How Edits to an 86-Residue Minibinder Change Its Predicted Binding to Lipoprotein LppV

The target is lipoprotein LppV from Mycobacteriaceae, and the sequence used here may be only one domain of it. Every structure below, and every change in binding, is a structure prediction model's judgement of the interface; nothing was measured.

Target sequence: MWRLAISALLVLALTGCGPMFESEYTGRADGDHGHGTPGELGELLNRRDAEDVLADRDRMITEITTELTRIVPGSEWLPNRKASETPCGDFGSTRGRSYISRHYTSKVPVPAELWDEASQAVIDIAARYGYTDVISHTENPSDDHAKDLVIEDGEGGRLAFGSMVAASMYVGTGCYLTAEDKRKAREAAPK

The binder is a small protein of strands and helices.

Starting binder sequence: GMVRLRVIKYGGYLVVAIKRRGKTKYVYLDEEIEPEKFKEATLKALREAGVSERVVDILAENILELYRLVSSHEDGAIASVEVPED

Structure prediction before any mutation:
């Protein structure tokens, strides 16, 4: 009984947080044949360098975990899982990559009475880093429900923060080129 | 009463939750734990929760299946077994 009901809840909550970043690559062309279509490449050339985005992402995560340690007594936010890179679905002909952070987890979950304060703090911090589009946000939860917050940055970046039997957060960036890949693409451009 | 053995994948953990007589015991294990160590830790947790040896023996035959089922899914995956206890 619990398996079926919780499996249905899993599909809803985890599809937003996990499978998107761990899905098999789709649409990425053979990566060594070129630098993408002109439209795809132009968009990524106008974005920040991956290096700068990663520095901001990591700073945002540090601010969030520091504040959550203050808000949730006894919590300790430790890195788990490895950071990774994935090809970009929407920019599959390019060398662009989406960068998934390590998960930062606490064995002390966020209790229902602190969730609204904790999730609002995450919203406020994330907004300063351009993550302003709240996609999903549990409000006024009971202790019996998983709690989640998902915020997007408008370039395909996604911050996921949740609490169940533990609490966890991570950030997957949108699609970005490294400074080196931008240089190579510009050198390969006609004229 | 019922004894419920639940395995949950979340945040890099496989969490074993054992509910008995209205109380739940939690054991947090690394999600990359080897199957036999997972089984040993789960059996230990069942006994520490006061579960009778008859029910421990019944649940023991399901531990590795629960492990494999949950480990193959994304965060929030849950699998449970319930057994009546004398």
């Amino acid at each position: 009984m619990w398996r079926l009901a919780i499996s249905a809840l899993l599909v809803l909550a985890l599809t937003g947080c996990g499978p998107m970043f761990e899905s098999e690559y789709t649409g990425r062309a053979d990566g060594d044949h070129g630098h993408g279509t002109p439209g795809e490449l132009g968009e990524l050339l106008n974005r920040r360098d991956a290096e700068d985005v990663l520095a901001d992402r990591d700073r945002m995560i540090t601010e969030i975990t520091t504040e959550l340690t203050r808000i949730v007594p006894g919590s300790e936010w430790l890195p788990n899982r490895k950071a990774s890179e994935t090809p970009c679905g929407d920019f599959g002909s390019t060398r662009g990559r989406s960068y998934i952070s390590r998960h930062y987890t606490s064995k002390v979950p966020v209790p229902a009475e602190l969730w609204d304060e904790a999730s609002q703090a995450v919203i406020d911090i994330a907004a300063r880093y351009g993550y302003t589009d709240v996609i999903s946000h549990t409000e006024n939860p009971s202790d019996d429900h998983a709690k989640d917050l998902v915020i997007e940055d408008g370039e395909g970046g996604r911050l996921a923060f949740g609490s169940m039997v533990a609490a966890s957060m991570y950030v997957g960036t949108g699609c970005y080129l490294t400074a080196e890949d931008k240089r190579k693409a510009r050198e390969a451009a006609p004229k | 009463g019922m004894v419920r053995l639940r395995v949950i994948k979340y945040g890099g953990y496989l969490v074993v939750a054992i509910k008995r007589r209205g109380k739940t015991k939690y054991v947090y294990l690394d999600e990359e734990i080897e199957p036999e160590k997972f089984k040993e830790a789960t059996l230990k947790a069942l006994r520490e929760a006061g579960v009778s040896e008859r029910v421990v023996d019944i649940l023991a035959e399901n531990i590795l299946e629960l492990y494999r089922l949950v480990s193959s899914h994304e965060d929030g995956a849950i699998a449970s077994v319930e057994v009546p206890e004398d």

In its modelled pose, strand 1 of the binder lay along the target's 162–167 stretch. There the side chain of the binder's Tyr10 hydrogen-bonded to the backbone of the target's Gly162 and Ser163 and packed against Ser163, Met164, Ala166 and Ala167. Binder Ile8 and Val15 added nonpolar contacts to Met164 and Val165, while Tyr13 and Tyr28 leaned on the target's Lys107. The backbone of Gly11 hydrogen-bonded to target Asn80. At another edge, binder Glu31 and Asp75 both formed salt bridges with target Arg81. Each variant below was built on the parent, meaning the best design so far.

The first variant paired Tyr28Trp, on strand 3, with Glu31Ile, in a nearby loop. The interaction between the target and the Tyr28Trp, Glu31Ile variant was predicted to suffer, so the parent stayed. Tyr28 had packed on target Lys107 and hydrogen-bonded through its side chain to the backbone of Val165, while Glu31 had paired with Arg81. The variant had no reliably modelled pose, so its new contacts are unknown. Isoleucine cannot replace a charge, which may have contributed, but the two edits were not separated.

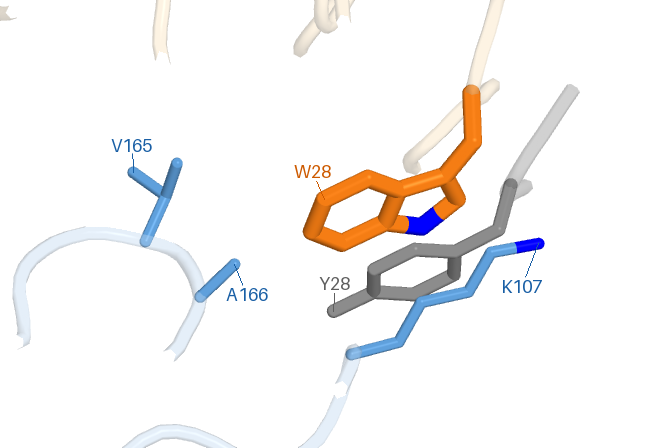
Tyr28Trp near target residues Lys107, Val165 and Ala166, with the old side chain in gray, the new one in orange and the target's residues in blue. Each close-up shows one of several predicted models, with close polar atoms joined by dashes; some don't hold up in repeat predictions, and the text doesn't count them.

The second variant carried one edit, Asp75Gln, in a binder loop. Carrying Asp75Gln, the binder was predicted to form a much weaker interaction with the target than the parent did, and the edit was dropped. Asp75 had made a salt bridge with target Arg81. Glutamine is polar but uncharged, so the likely cost was that charge pairing, although the model could not settle on a pose that would show what Gln75 did instead.

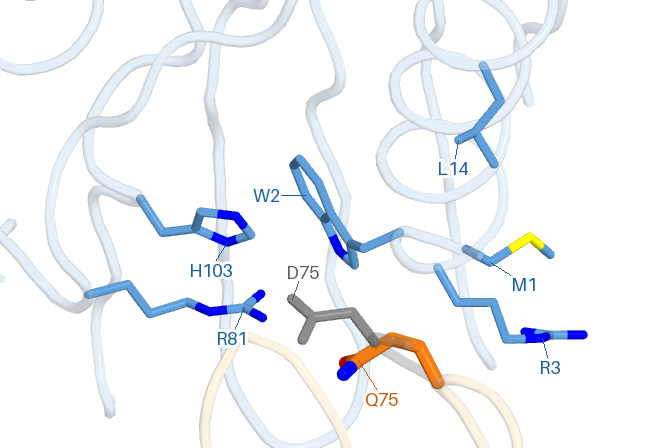
Asp75Gln, with target residues including Leu14, Arg81 and His103.

The third variant combined Arg6Lys and Lys9Gly, both on strand 1. Following these edits, the binder was predicted to bind the target far less tightly, and the parent was kept. Neither Arg6 nor Lys9 had a steady contact with the target beforehand, and the variant's placement was too uncertain to interpret. The contacts therefore do not explain the drop, nor do they say which edit mattered.

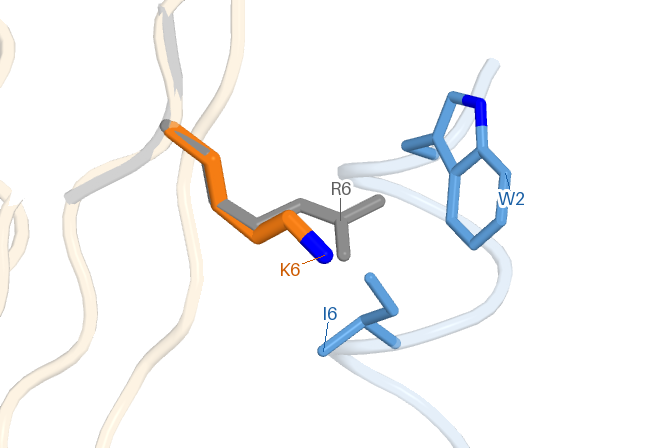
Arg6Lys, laid onto the earlier design's pose, near target residues Trp2 and Ile6.

The fourth variant brought back Tyr28Trp, this time with Ala79Gln on strand 4. It would seem that this pair left predicted affinity for the target about where it was, and the parent was retained. Trp28 lost the hydrogen bond to Val165 but packed on target Lys107, Val165 and Ala166. Gln79, at a position with no steady contact before, only grazed Leu10 and Val11. Tryptophan's broad aromatic surface may have made up for the lost hydrogen bond, though small shifts at binder Tyr10, Gly11 and Tyr13 blur the picture.

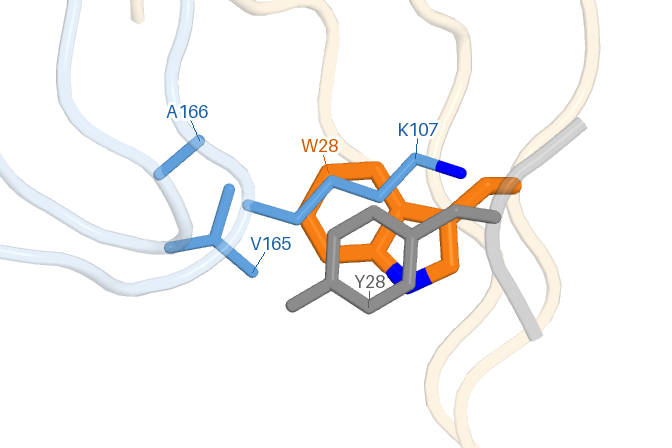
Tyr28Trp beside target residues Lys107, Val165 and Ala166.

The fifth variant joined Tyr10Ala, on strand 1, to Leu69Met, on helix 2. With both in place, predicted binding fell sharply, and neither was carried forward. Tyr10 had supplied hydrogen bonds to the backbone of Gly162 and Ser163 as well as broad packing, whereas Leu69 had no steady target contact. Alanine lacks both the ring and the polar group, a plausible reason for the loss, but the pairing leaves the blame unassigned.

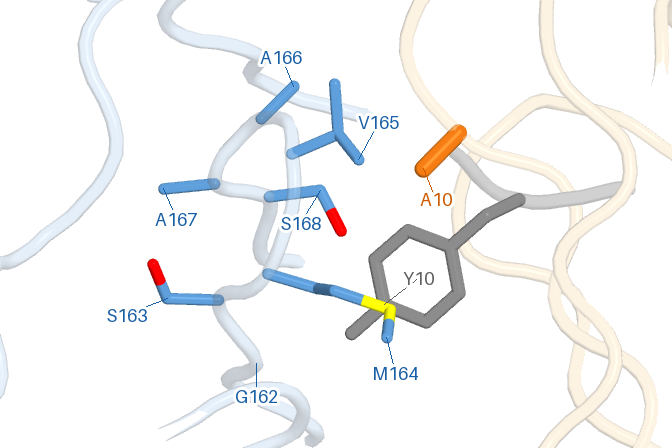
Tyr10Ala among target residues Gly162 to Ser168.

The sixth variant made a single edit, Tyr13Leu, on strand 2. Of the two, the parent and the Tyr13Leu variant, the better predicted binder of the target was the variant, by a wide margin, and it became the new parent. Tyr13 had packed on target Lys107 and Ala166; Leu13 packed on Thr105 instead. The whole pose shifted, and the backbone of Gly11 gained a hydrogen bond to Thr105. The smaller, nonpolar side chain may have allowed this better-fitting arrangement.

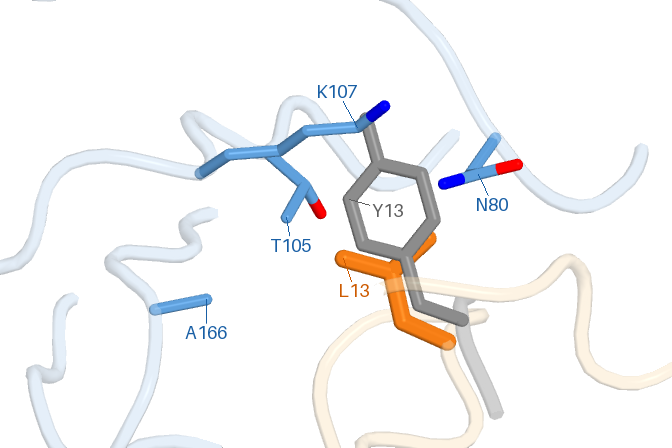
Tyr13Leu with target residues Asn80, Thr105, Lys107 and Ala166.

The seventh variant tested Glu36Lys, on helix 1. The interaction between the target and the Glu36Lys variant was predicted to suffer badly, so the parent stood. Glu36 had no steady contact with the target, and the variant gave no trustworthy pose. The edit reverses a charge, but nothing at the interface shows why that should matter so much.

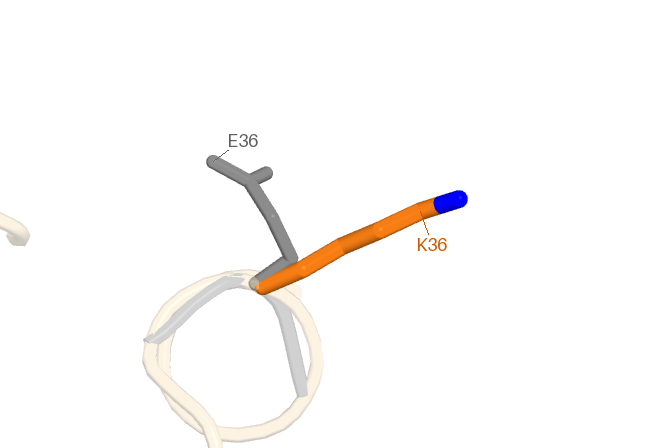
Glu36Lys, laid onto the earlier design's pose, with no target residue close enough to be drawn.

The eighth variant made Tyr10Ala alone, now in the Leu13 parent. Carrying Tyr10Ala, the binder was predicted to form a far weaker interaction with the target than the parent's, and the edit was rejected. In this parent, Tyr10 packed on target Cys17, Ser163, Met164, Ala166 and Ala167 and still hydrogen-bonded to the backbone of Gly162 and Ser163. With no second edit to share the blame, the large loss belongs to this position, probably because alanine is too small and nonpolar to do either job.

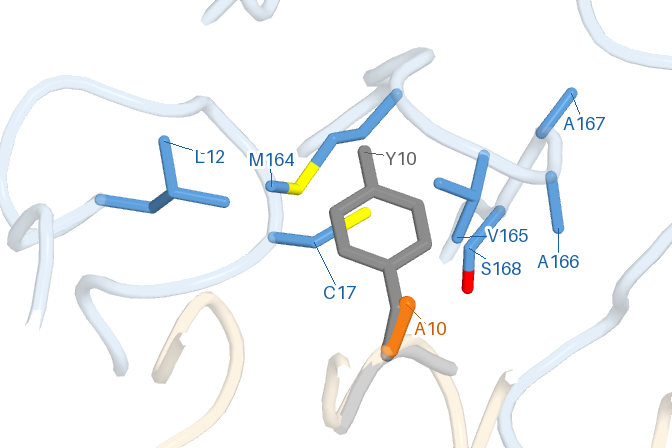
Tyr10Ala, laid onto the earlier design's pose, near target residues including Cys17, Met164 and Ala166.

The ninth variant paired Ala17Glu, on strand 2, with Asn62Phe, on helix 2. Following these edits, the binder was predicted to bind the target more tightly, and both were carried forward. Position 17 had no steady target contact before or after. Asn62 had made only marginal contact with target Leu4, whereas Phe62 packed on Ile6. A nonpolar ring suits a nonpolar neighbor better than asparagine does, so Phe62 is the likelier contributor, though the pair was never split.

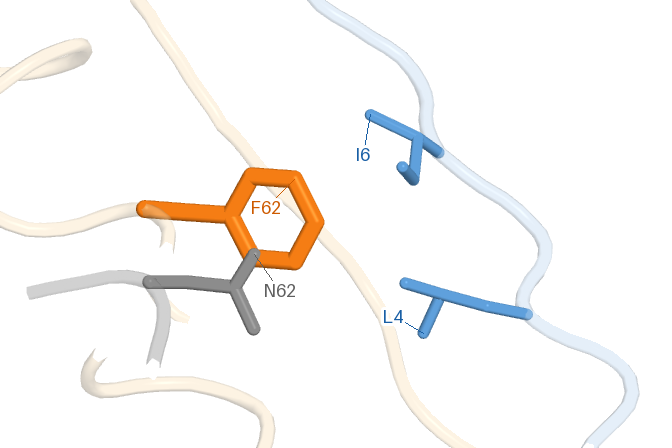
Asn62Phe beside target residues Leu4 and Ile6.

The tenth variant placed Gly12Ser in the loop between strands 1 and 2. It would seem that Gly12Ser left predicted affinity for the target much lower, and Gly12 was kept. Glycine had come only lightly into contact with target Asn80 and Arg81. Serine adds a side chain where there was none, and that extra bulk may not have been tolerated, but the variant's pose was too unsure to confirm it.

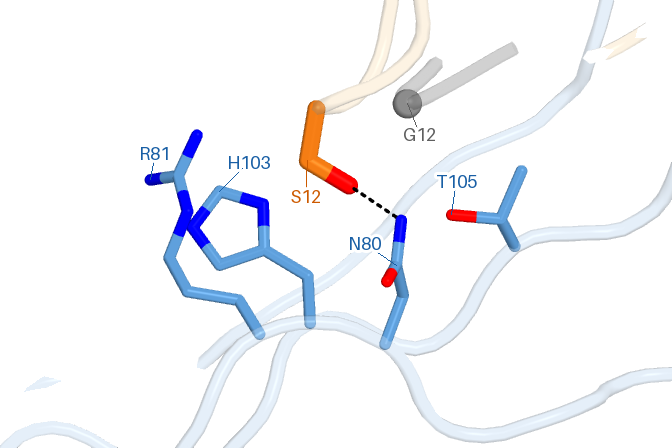
Gly12Ser near target residues Asn80, Arg81, His103 and Thr105.

The eleventh variant combined Leu13Gln and Phe62Met, at two positions edited earlier. With both in place, predicted binding fell steeply, and the parent remained. Leu13 had packed on target Thr105 and Phe62 on Ile6; neither replacement could be placed with confidence. Glutamine's polarity may suit position 13 poorly, but Phe62Met could equally have contributed.

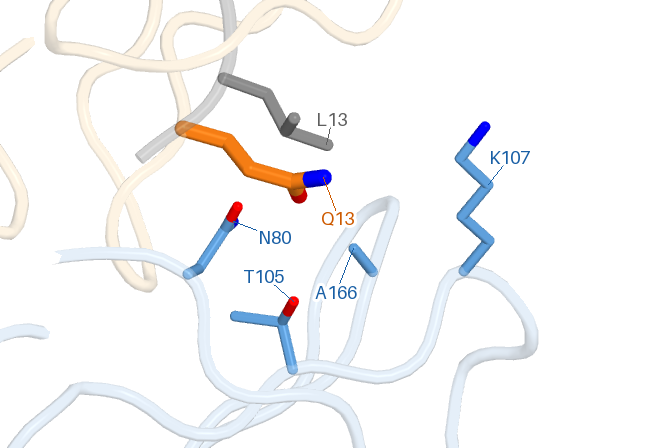
Leu13Gln with target residues Asn80, Thr105, Lys107 and Ala166.

The twelfth variant joined Tyr28Leu, on strand 3, to Glu82Val, on strand 4. Of the two, the parent and this variant, the better predicted binder of the target was the parent, by far. Leu28 still packed on target Lys107 but lost the hydrogen bond to the backbone of Val165. Position 82 merely exchanged a faint contact with Ala5 for one with Ala8, and the pose shifted. Leucine offers neither an aromatic ring nor a polar group, which may account for part of the loss.

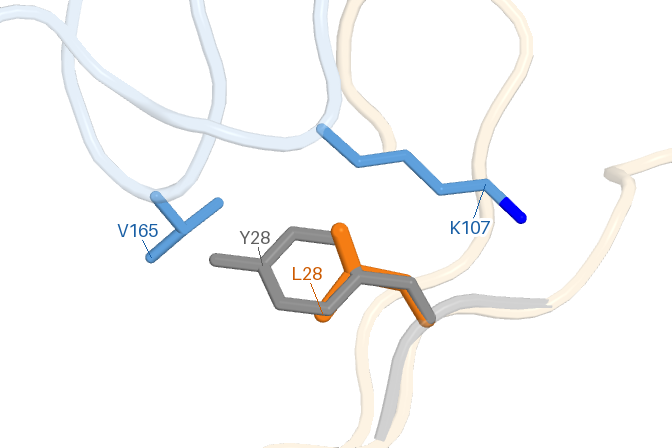
Tyr28Leu, with the old binder laid onto the new pose, near target residues Lys107 and Val165.

The thirteenth variant paired Gly76Lys with Pro84Glu, both on strand 4. The interaction between the target and this variant was predicted to benefit, and both edits entered the parent. Gly76 had made only slight contacts. Lys76 formed a salt bridge with target Asp148, packed on Thr15 and Met164, and hydrogen-bonded to Thr15 through its backbone. Glu84 lost a faint contact with Arg3. Elsewhere, binder Arg4 and Arg6 gained salt bridges with Asp143 and Asp144, while Ile8 and Ile78 stopped packing on Met164. Attraction between opposite charges probably helped, but the edits were not tested apart.

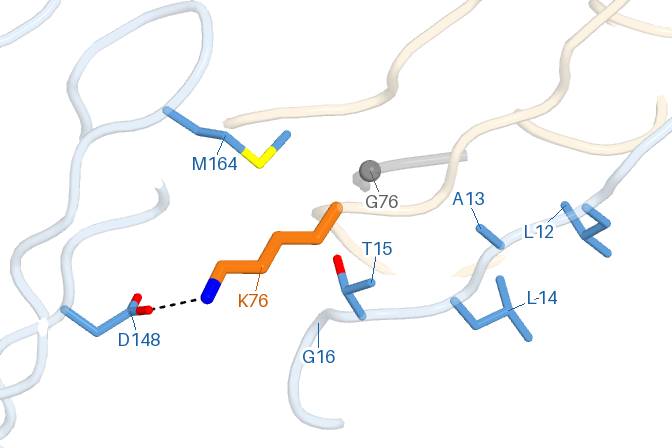
Gly76Lys among target residues including Thr15, Asp148 and Met164.

The fourteenth variant changed Arg6Leu, on strand 1. Carrying Arg6Leu, the binder was predicted to form a much weaker interaction with the target than the parent's, and the arginine stayed. Its salt bridge with target Asp144 vanished, and Leu6 found no steady contact. As the pose shifted, the Arg4–Asp143 and Lys76–Asp148 salt bridges went too. Leucine's lack of charge beside an acidic patch is the likely cause.

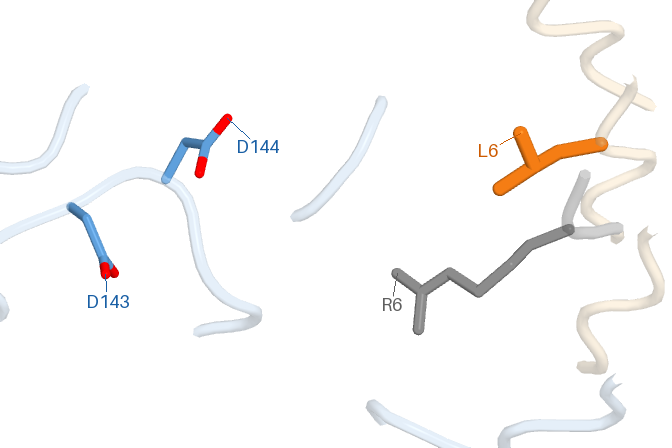
Arg6Leu near target residues Asp143 and Asp144.

The fifteenth variant combined Arg4Glu, on strand 1, with Glu82Arg, on strand 4. Following these edits, the binder was predicted to bind the target less tightly, and the parent was kept. Arg4 had paired with target Asp143; Glu4 had no steady contact. Arg82 gained a backbone-to-backbone hydrogen bond with Ser7, while Tyr10 lost its packing on Ala167 and Ser168. Putting a negative charge near an aspartate is a likely drawback, but the edits came together.

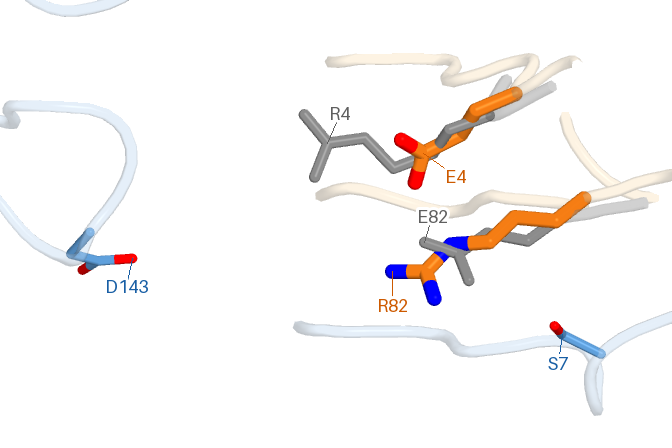
Glu82Arg and Arg4Glu near target residues Ser7 and Asp143.

The sixteenth variant placed Ser80Trp on strand 4. It would seem that Ser80Trp left predicted affinity for the target lower, so the parent stood. Ser80 had shared a backbone-to-backbone hydrogen bond with target Val11; Trp80 lost it and gave only weak contact with Leu9 and Leu10. The Arg4–Asp143 salt bridge and some Tyr10 packing also disappeared. Tryptophan's bulk may have disturbed the strand's fit.

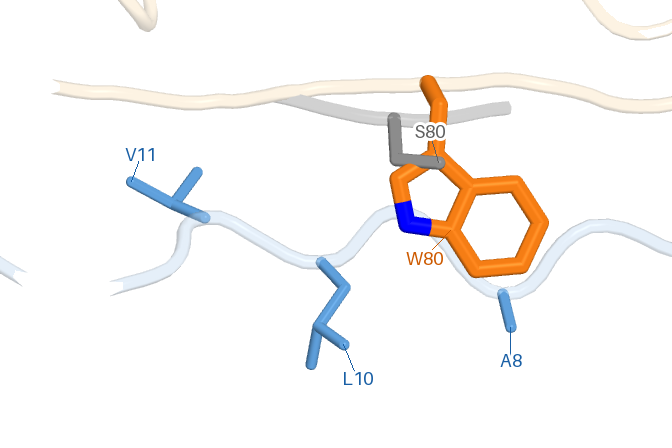
Ser80Trp beside target residues Ala8, Leu10 and Val11.

The best design overall was therefore the parent carrying Tyr13Leu, Ala17Glu, Asn62Phe, Gly76Lys and Pro84Glu. It was predicted to bind far better than the starting design, with a confidently modelled interface.

Final binder sequence: GMVRLRVIKYGGLLVVEIKRRGKTKYVYLDEEIEPEKFKEATLKALREAGVSERVVDILAEFILELYRLVSSHEDKAIASVEVEED

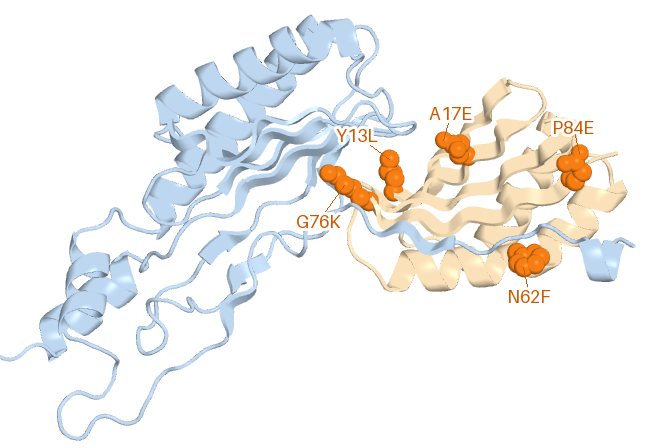
The whole final complex, with the target in pale blue, the binder in pale orange and the side chains that differ from the start shown as orange spheres.

What does this target want from a binder? The predictions favor a tyrosine at position 10, where it reaches the backbone of Gly162 and Ser163 and packs along the neighboring residues; alanine failed there even as a lone edit. They favor leucine over tyrosine at position 13, near Thr105, and give a tentative warning against glutamine. At position 28, an aromatic side chain looks preferable to leucine: tryptophan held level in one pair but did worse in another, and none of these edits was tested alone.

Charge matters at two places. The target's Asp143, Asp144 and Asp148 suit positive side chains at binder positions 4, 6 and 76. The evidence is clearest for Arg6, since leucine alone was costly; the cases for Arg4 and Lys76 rest on paired edits. Target Arg81 calls for a negative partner, most clearly Asp75, with Glu31 probably helping.

Near the target's first dozen residues, a nonpolar side chain such as Phe62 seems useful, while strand 4 is best left with a small residue at position 80 to keep its backbone pairing with Val11. The predictions also favor leaving Gly12 without a side chain and Glu36 unchanged, though the contacts do not explain the latter. Above all, they advise against trimming Tyr10, removing charges that face an opposite charge, and adding bulk where the backbones meet.